Nanobody variants against a TF-B3 domain-containing protein

The target was a TF-B3 domain-containing protein from Saliceae, and the sequence used may represent a single domain of it. Its binding site lay mainly on β-strands, with contributions from a helix and loops, and mixed hydrophobic side chains with charged ones.

Target sequence: MYRRPIFTKILSRTDVKHRMTIPMESFNVFQIPQGKHSKRFVFIDMIDTGRPWSFRCSTRKKDVYPKPVFSSGWIKYVRRKGLREGDQVSFFFVEKDGEEGLRFGVQAQKKLRLLGKDCWTTPF

Starting nanobody: QLQLVESGGGLVQAGGSMRLSCAASRNEIVVLMGWHRQAPGKQRELVAKILFERIKYADSVKGRFTISRDNTKNTVYLQMNSLKVEDTAVYYCAAITAAELRTYWGQGTQVTVSS

The two are predicted to dock like this:
């Protein structure tokens, strides 16, 4: 299995309570069709394999600065994984060996404090 | 929606060389480009592909075919050397966009290798 990072983000309070802001550098990966202002994208769970997650990516053209977000579906992922502010999420392109197809993938890591230093769990 | 414009193909003698090219629309981010082929009576098979910096070849073409890509033009090339009669097939350009993550196909170009 081949994977390539799209982005990794340390979650803010807003990211876990309402919606997750996507780094602008990565927004061009999640292109929204002309004439639309949102689209759902499907992400495989990198750890609970075969489980799909559906996040709606949107941006409001009425905003002074475009703020691409994952909105619908995102908080369900946060609750299922028990994520809090300071935890980490990573997004990937994923290609399985042997078959044609490219998917998006998502995984999470919890923040730990060990020996006075911050670190992250193995992905879950 | 994504447009794939193929060029190249035709008739060539065994042992000869041929170069195929395929350009994709500049309006989309293309994450994978490659070539497949379909010989008479056979299923379409992968020939070569580029996913970002990763290149894969079918075993039957390793050492004879070279895939390359110009990311600024969203164009993929297939240099085919030491051609054999069994390379005779319709060659299809393939691309996967970030937005759709599904394969778009060109119309195909015939490559015929005569003995």

Residues are numbered sequentially along each chain, not by an antibody scheme. Every structure and every verdict on binding came from computation, not measurement.

In the starting model, binder Val31, Leu51, Phe52, Ile96, Ala98 and Leu101 gathered around target Phe93, on a strand, and Leu102, in a loop. Salt bridges joined binder Lys49 and Arg54 to target Glu95, binder Glu53 to target Arg4, and binder Glu100 to target Lys39. Each candidate was made from, and compared with, the best design so far, called the reference.

1. Val30Tyr in CDR1, together with Ile96Ser in CDR3, was predicted to destabilize the complex. Val30 had made no steady contact, whereas Ile96 had rested against target Leu102. The candidate could not be placed reliably on the target, so the effects of adding a ring at one position and removing hydrophobic bulk at the other could not be separated.

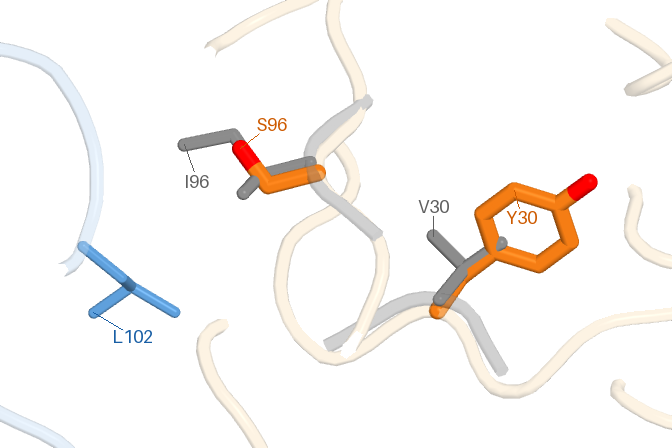
Ile96Ser and Val30Tyr with target Leu102, showing old side chains in gray, new ones in orange and the target residue in blue. These views use one predicted model apiece and draw its polar contacts as dashes; only those that persist from model to model count as bonds in the text.

2. The CDR2 pair Phe52His and Glu53Gln was far inferior by the score. Phe52 had lain against target Arg4 and Phe93, while Glu53 had paired with the charge of that arginine. No dependable pose emerged. A more polar ring and a neutralized carboxylate may each have weakened the hold on these strands.

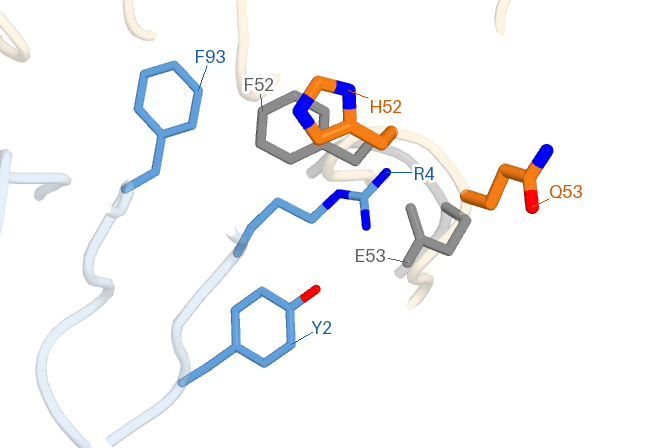
Phe52His and Glu53Gln beside target Tyr2, Arg4 and Phe93.

3. Lys49Arg and Arg54Lys exchanged two basic residues in CDR2 and gave an inferior score. Both original side chains had formed salt bridges with target Glu95, and Arg54 had also leaned on target Tyr2. Since charge was preserved, reach and shape probably mattered, although the new arrangement was too uncertain to confirm this.

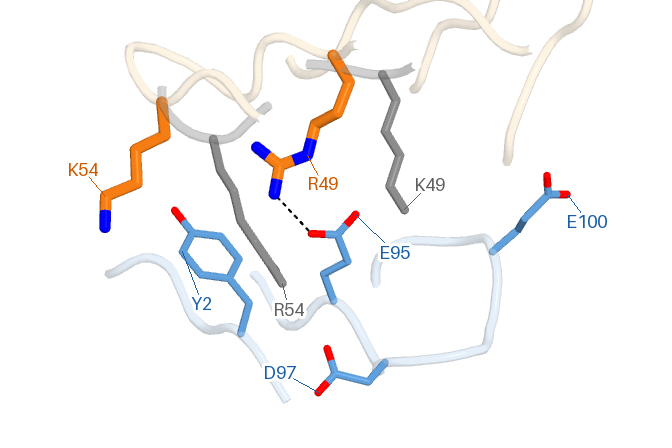
Arg54Lys and Lys49Arg with target Tyr2, Glu95, Asp97 and Glu100.

4. Combining Asn27Asp in CDR1 with Phe52Lys in CDR2 was predicted to destabilize the complex greatly. Asn27 had only grazed target Gln31, so suspicion fell more on Lys52, which put a positive charge where a ring had met target Arg4 and Phe93. With paired changes and no trustworthy pose, that remained an inference.

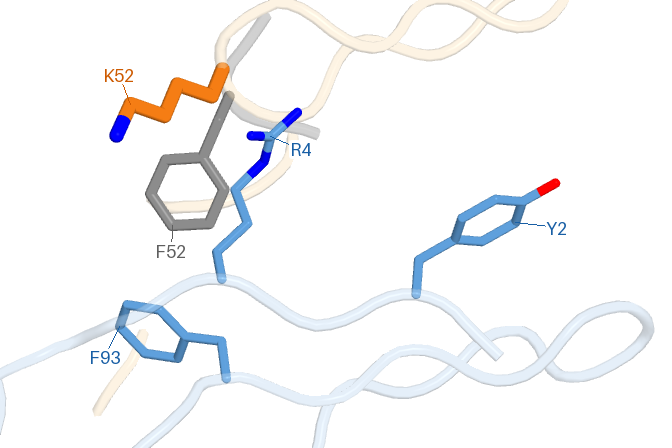
Phe52Lys near target Tyr2, Arg4 and Phe93.

5. A candidate with Ile96Met and Leu101Tyr, both in CDR3, was markedly inferior by the score. Ile96 had touched target Leu102, and binder Leu101 had nestled among target Phe93, Leu102, Arg103 and Phe104. Tyrosine may have been too large for that space, but the binding geometry was unresolved and methionine could also have contributed.

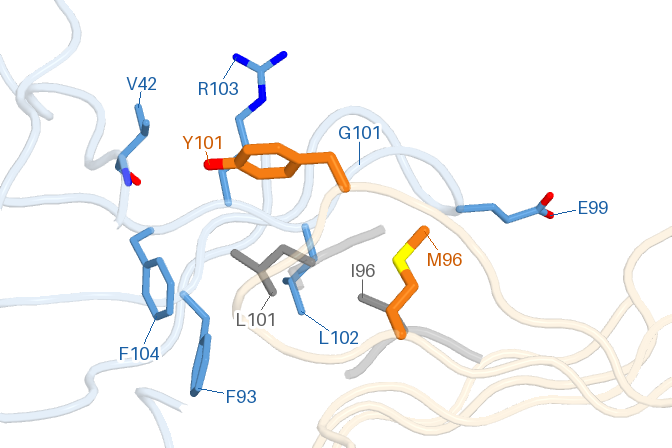
Leu101Tyr and Ile96Met among target residues including Val42, Phe93, Leu102, Arg103 and Phe104.

6. Destabilization was predicted for Val31Ile with Leu32His in CDR1. Val31 had sat against target Phe93 and Leu102, and Leu32 had just reached target Glu95. The model offered no firm placement for the candidate. Crowding at position 31 and added polarity at position 32 were both plausible causes, and the starting design remained the reference.

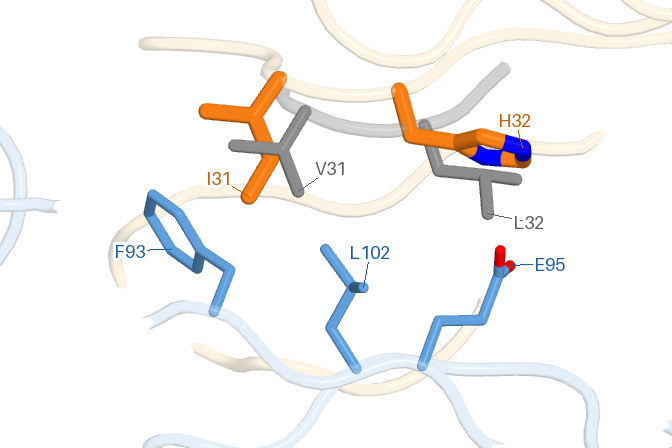
Val31Ile and Leu32His with target Phe93, Glu95 and Leu102.

7. Val30Tyr with Val31Asn, in CDR1, was predicted to stabilize the complex, and this candidate became the reference. Where Val30 had lacked a steady partner, Tyr30 covered target Asn28 and Val29 on the helix, as well as Phe93. Asn31 gave up valine's packing on target Phe93 and Leu102, only brushing the latter. Binder Ala98 left target Val29 and gained Leu102, Arg103 and Phe104, while binder Ile29 lost target Asn28 and binder Leu101 lost Phe93. The benefit seemed to come from repacking across both CDR1 and CDR3.

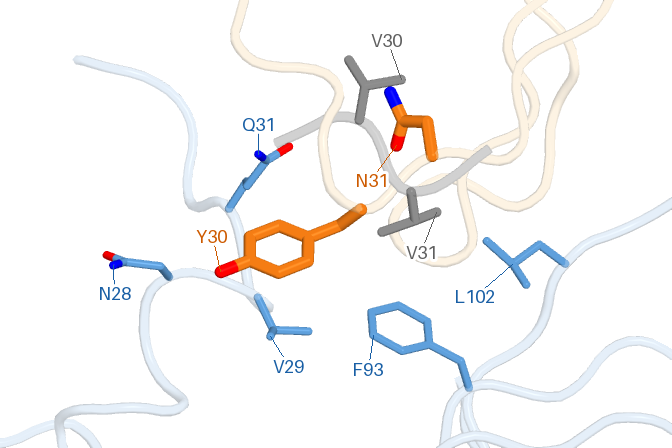
Val30Tyr and Val31Asn beside target Asn28, Val29, Gln31, Phe93 and Leu102.

8. The single CDR1 change Leu32Met was far inferior by the score. Leucine had made only light contact with target Glu95 and Leu102, and methionine kept neither. The pose shifted, and despite some new contacts elsewhere, binder Tyr30 lost target Asn28, Val29 and Phe93. The branched leucine may have served mainly to position its loop.

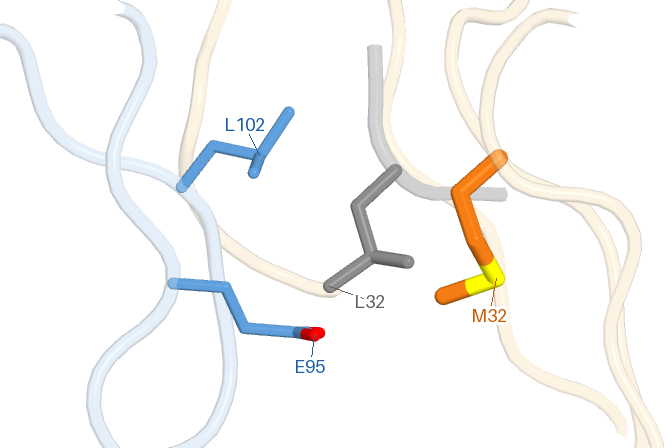
Leu32Met with target Glu95 and Leu102.

9. Tyr30Ile and Asn31Arg in CDR1 were together predicted to destabilize the complex severely. Ile30 retained none of tyrosine's contacts with target Asn28, Val29 and Phe93. Arg31 reached target Phe93 and Leu102 more fully than asparagine had, but the binder moved and its Ala98 lost target Leu102 and Arg103. The new packing apparently did not repay these losses.

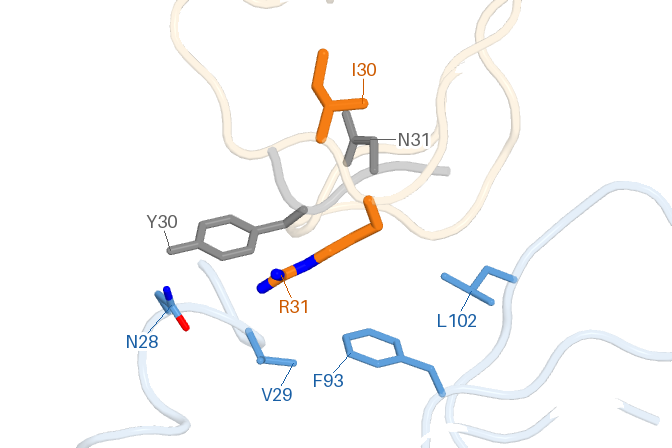
Tyr30Ile and Asn31Arg with target Asn28, Val29, Phe93 and Leu102, the old binder superimposed on the new pose.

10. Glu53Phe in CDR2 and Ala98Met in CDR3 produced a greatly inferior score. Glu53 had supplied the salt bridge to target Arg4, and Ala98 had fitted against target Phe93, Leu102, Arg103 and Phe104. No reliable pose was obtained. Losing the charge pair, overfilling the space around alanine, or both could have been responsible.

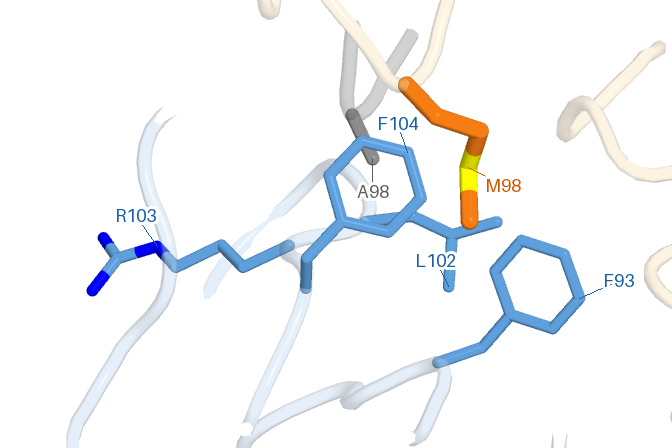
Ala98Met among target Phe93, Leu102, Arg103 and Phe104.

11. Ile96Ser and Thr97Val in CDR3 were superior by the score and were carried into the new reference. Ile96 had lain against target Gly101 and Leu102, whereas Ser96 formed a hydrogen bond to the Leu102 backbone, a natural partner for a small hydroxyl. Val97, like threonine, only skimmed that leucine. Binder Leu32 gained packing with target Leu102 and binder Lys49 with Glu95, although binder Arg54 lost a salt bridge to target Asp97. Tyr30 and Ser96 had also been present in the inferior first candidate, which suggested that their value depended on binder position 31, 97 or both.

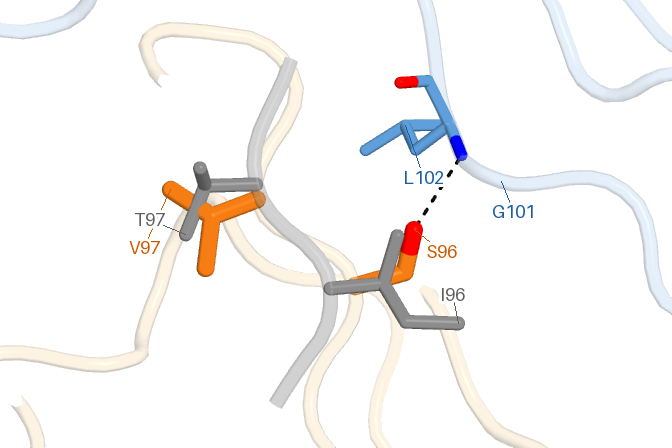
Ile96Ser and Thr97Val beside target Gly101 and Leu102.

12. On its own, Glu53Leu in CDR2 was predicted to destabilize the complex strongly. The salt bridge with target Arg4 disappeared, leucine found no lasting partner, and binder Lys49 lost its packing against target Glu95. By isolating position 53, this candidate indicated that the carboxylate was important, consistent with the earlier pairs that had removed it.

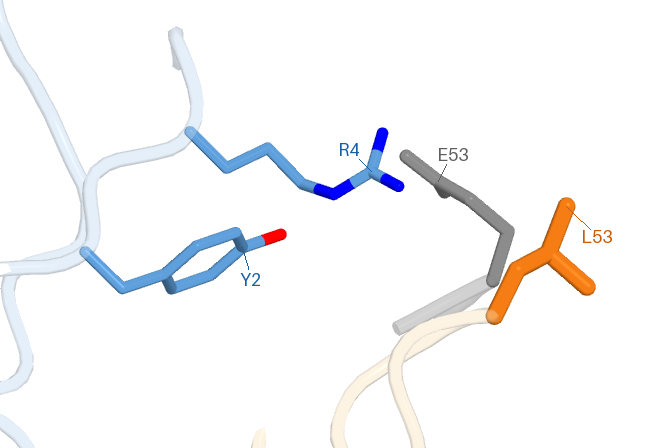
Glu53Leu near target Tyr2 and Arg4.

13. Phe52Tyr in CDR2 left the score essentially unchanged, and the reference kept phenylalanine. Either ring rested on target Arg4 and Phe93, so the added hydroxyl appeared to be tolerated. Contacts elsewhere were traded without net benefit. For example, target Phe93 gained binder Leu51 as a neighbour but lost binder Tyr30.

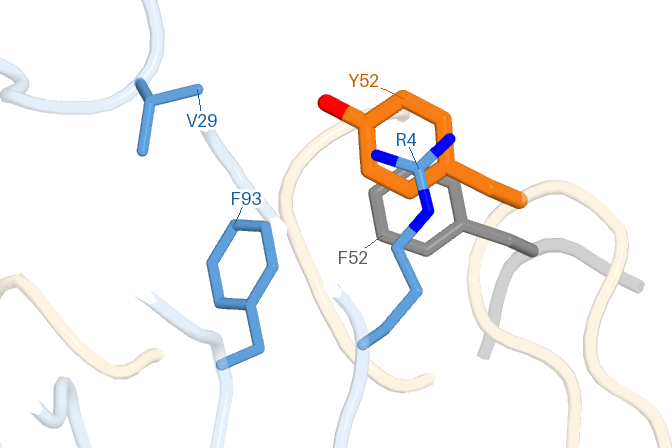
Phe52Tyr with target Arg4, Val29 and Phe93.

14. With Tyr30Gly in CDR1, the candidate was inferior by the score. Tyrosine had spanned target Asn28, Val29 and Phe93, while glycine made only glancing contact with target Phe93 and Leu102. This single change supported a contribution from the ring, though glycine's extra backbone flexibility may also have carried a cost.

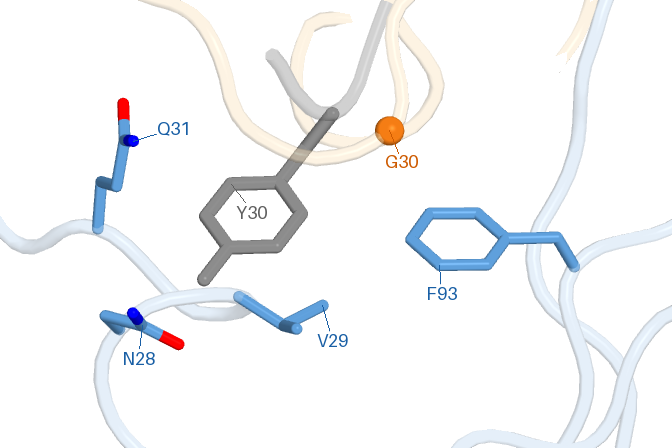
Tyr30Gly beside target Asn28, Val29, Gln31 and Phe93.

15. Pairing Tyr30Gly with the CDR3 reversion Ser96Ile was predicted to destabilize the complex greatly. Both the ring that had met the target helix and the hydroxyl that had bonded to the backbone of target Leu102 were gone, and no convincing pose remained. The larger penalty than for Tyr30Gly alone suggested that serine was preferable to isoleucine in this background.

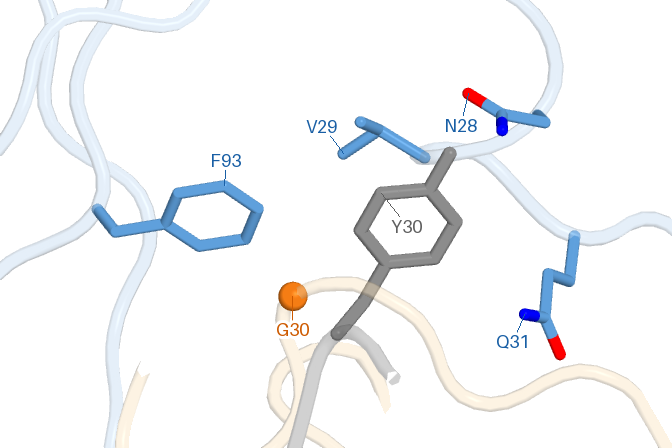
Tyr30Gly shown with target Asn28, Val29, Gln31 and Phe93.

16. Leu51Phe in CDR2 was predicted to stabilize the complex and was adopted into the reference. Leucine had contacted target Tyr2 and Leu102, and phenylalanine kept both while extending to Arg4 and Phe93. Target Phe93 also gained binder Ala98 and lost binder Phe52. The broader ring probably filled the space between the target's aromatic residues more completely.

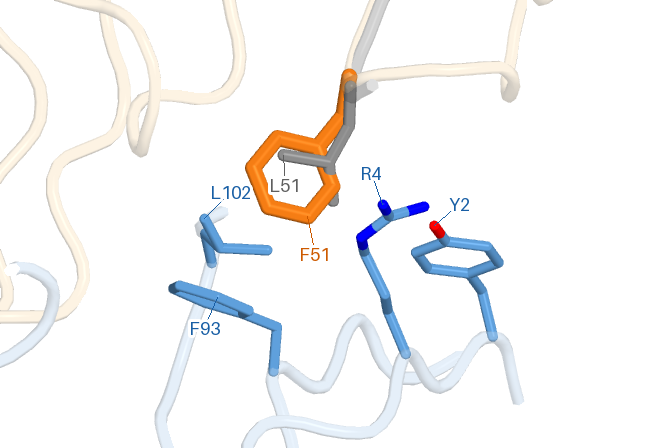
Leu51Phe among target Tyr2, Arg4, Phe93 and Leu102.

17. At the same position, Phe51Glu was far inferior by the score. It removed the ring that had touched target Tyr2, Arg4, Phe93 and Leu102, and the candidate's placement became uncertain. Although arginine offered a possible partner, burying a carboxylate in a largely hydrophobic patch near target Glu95 was probably costly.

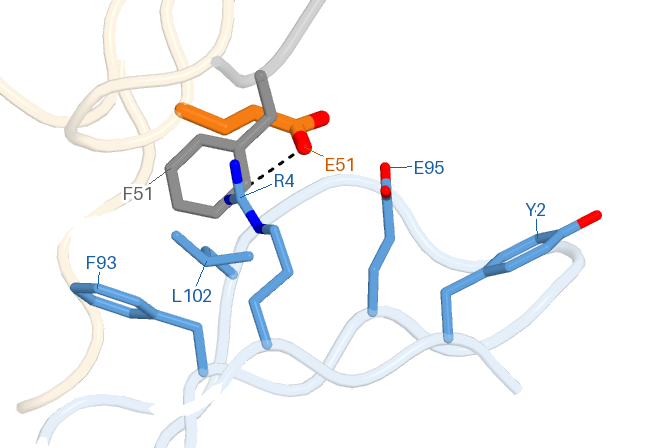
Phe51Glu with target Tyr2, Arg4, Phe93, Glu95 and Leu102.

18. The CDR2 changes Phe51Leu and Arg54Asn were predicted to destabilize the complex. Leu51 kept target Tyr2, Phe93 and Leu102 but no longer reached Arg4. Asn54 stayed against target Tyr2 and added a hydrogen bond to it, while forfeiting the salt bridge to target Glu95. Leucine had already scored below phenylalanine at position 51, so the separate effect of asparagine was unclear.

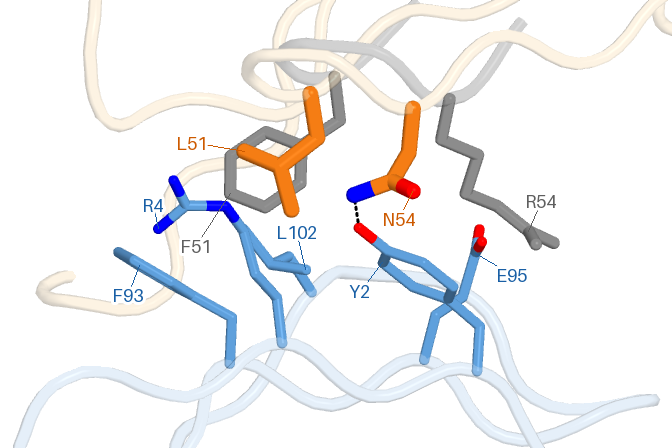
Phe51Leu and Arg54Asn beside target Tyr2, Arg4, Phe93, Glu95 and Leu102.

19. Glu53Trp in CDR2 with Ser96Leu in CDR3 was markedly inferior by the score. Trp53 lay against target Arg4 in place of the salt bridge. Leu96 touched target Glu100 and Gly101 but lacked serine's hydrogen bond to the backbone of target Leu102, and binder Leu32 lost its packing on that leucine. Nonpolar bulk seemed a poor substitute for these polar interactions.

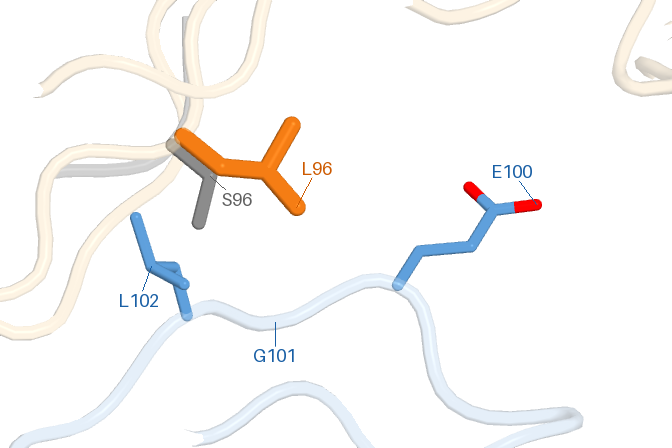
Ser96Leu near target Glu100, Gly101 and Leu102.

The best design overall was candidate 16, which carried Val30Tyr, Val31Asn, Leu51Phe, Ile96Ser and Thr97Val. It was far superior to the start by the score, and its interface was predicted with confidence.

Final nanobody: QLQLVESGGGLVQAGGSMRLSCAASRNEIYNLMGWHRQAPGKQRELVAKIFFERIKYADSVKGRFTISRDNTKNTVYLQMNSLKVEDTAVYYCAASVAAELRTYWGQGTQVTVSS

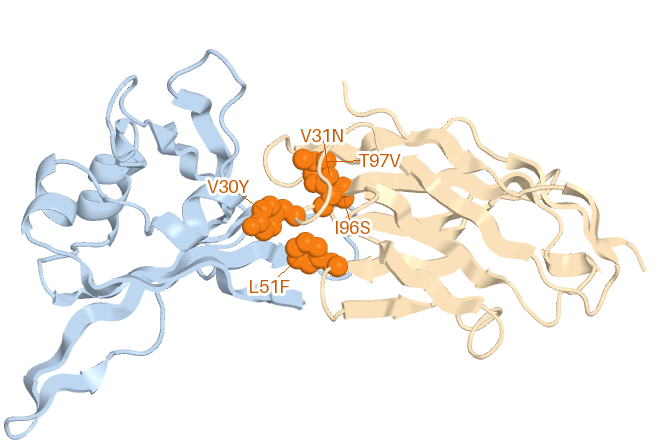
The whole final complex, with the target in pale blue, the binder in pale orange and side chains that differ from the start as orange spheres.

The predictions favored a binder that covered target Phe93 and Leu102 and matched the charges around them. Aromatic rings suited binder positions 30 and 51, with tyrosine reaching the target helix and phenylalanine spanning target Tyr2, Arg4, Phe93 and Leu102. Binder position 52 accepted either phenylalanine or tyrosine. The preferred charges were binder Glu53 opposite target Arg4 and, on evidence from paired changes only, binder Lys49 and Arg54 opposite target Glu95. In CDR3, the favored arrangement had Ser96 bonded to the target backbone, in a design that also carried Asn31 and Val97. Small binder alanines at 98 and 99 lay against target Phe104 and its neighbours, and binder Leu101 met target Val42 and Arg103.

The clearest things to avoid in the binder were loss of the acid at 53, an acid at 51, removal of the ring at 30, and methionine in place of Leu32, however modest that leucine's contacts had first looked. Histidine or lysine at 52 and bulkier side chains at 96, 98 and 101 were also disfavored by the predictions, though each was tested only alongside another change.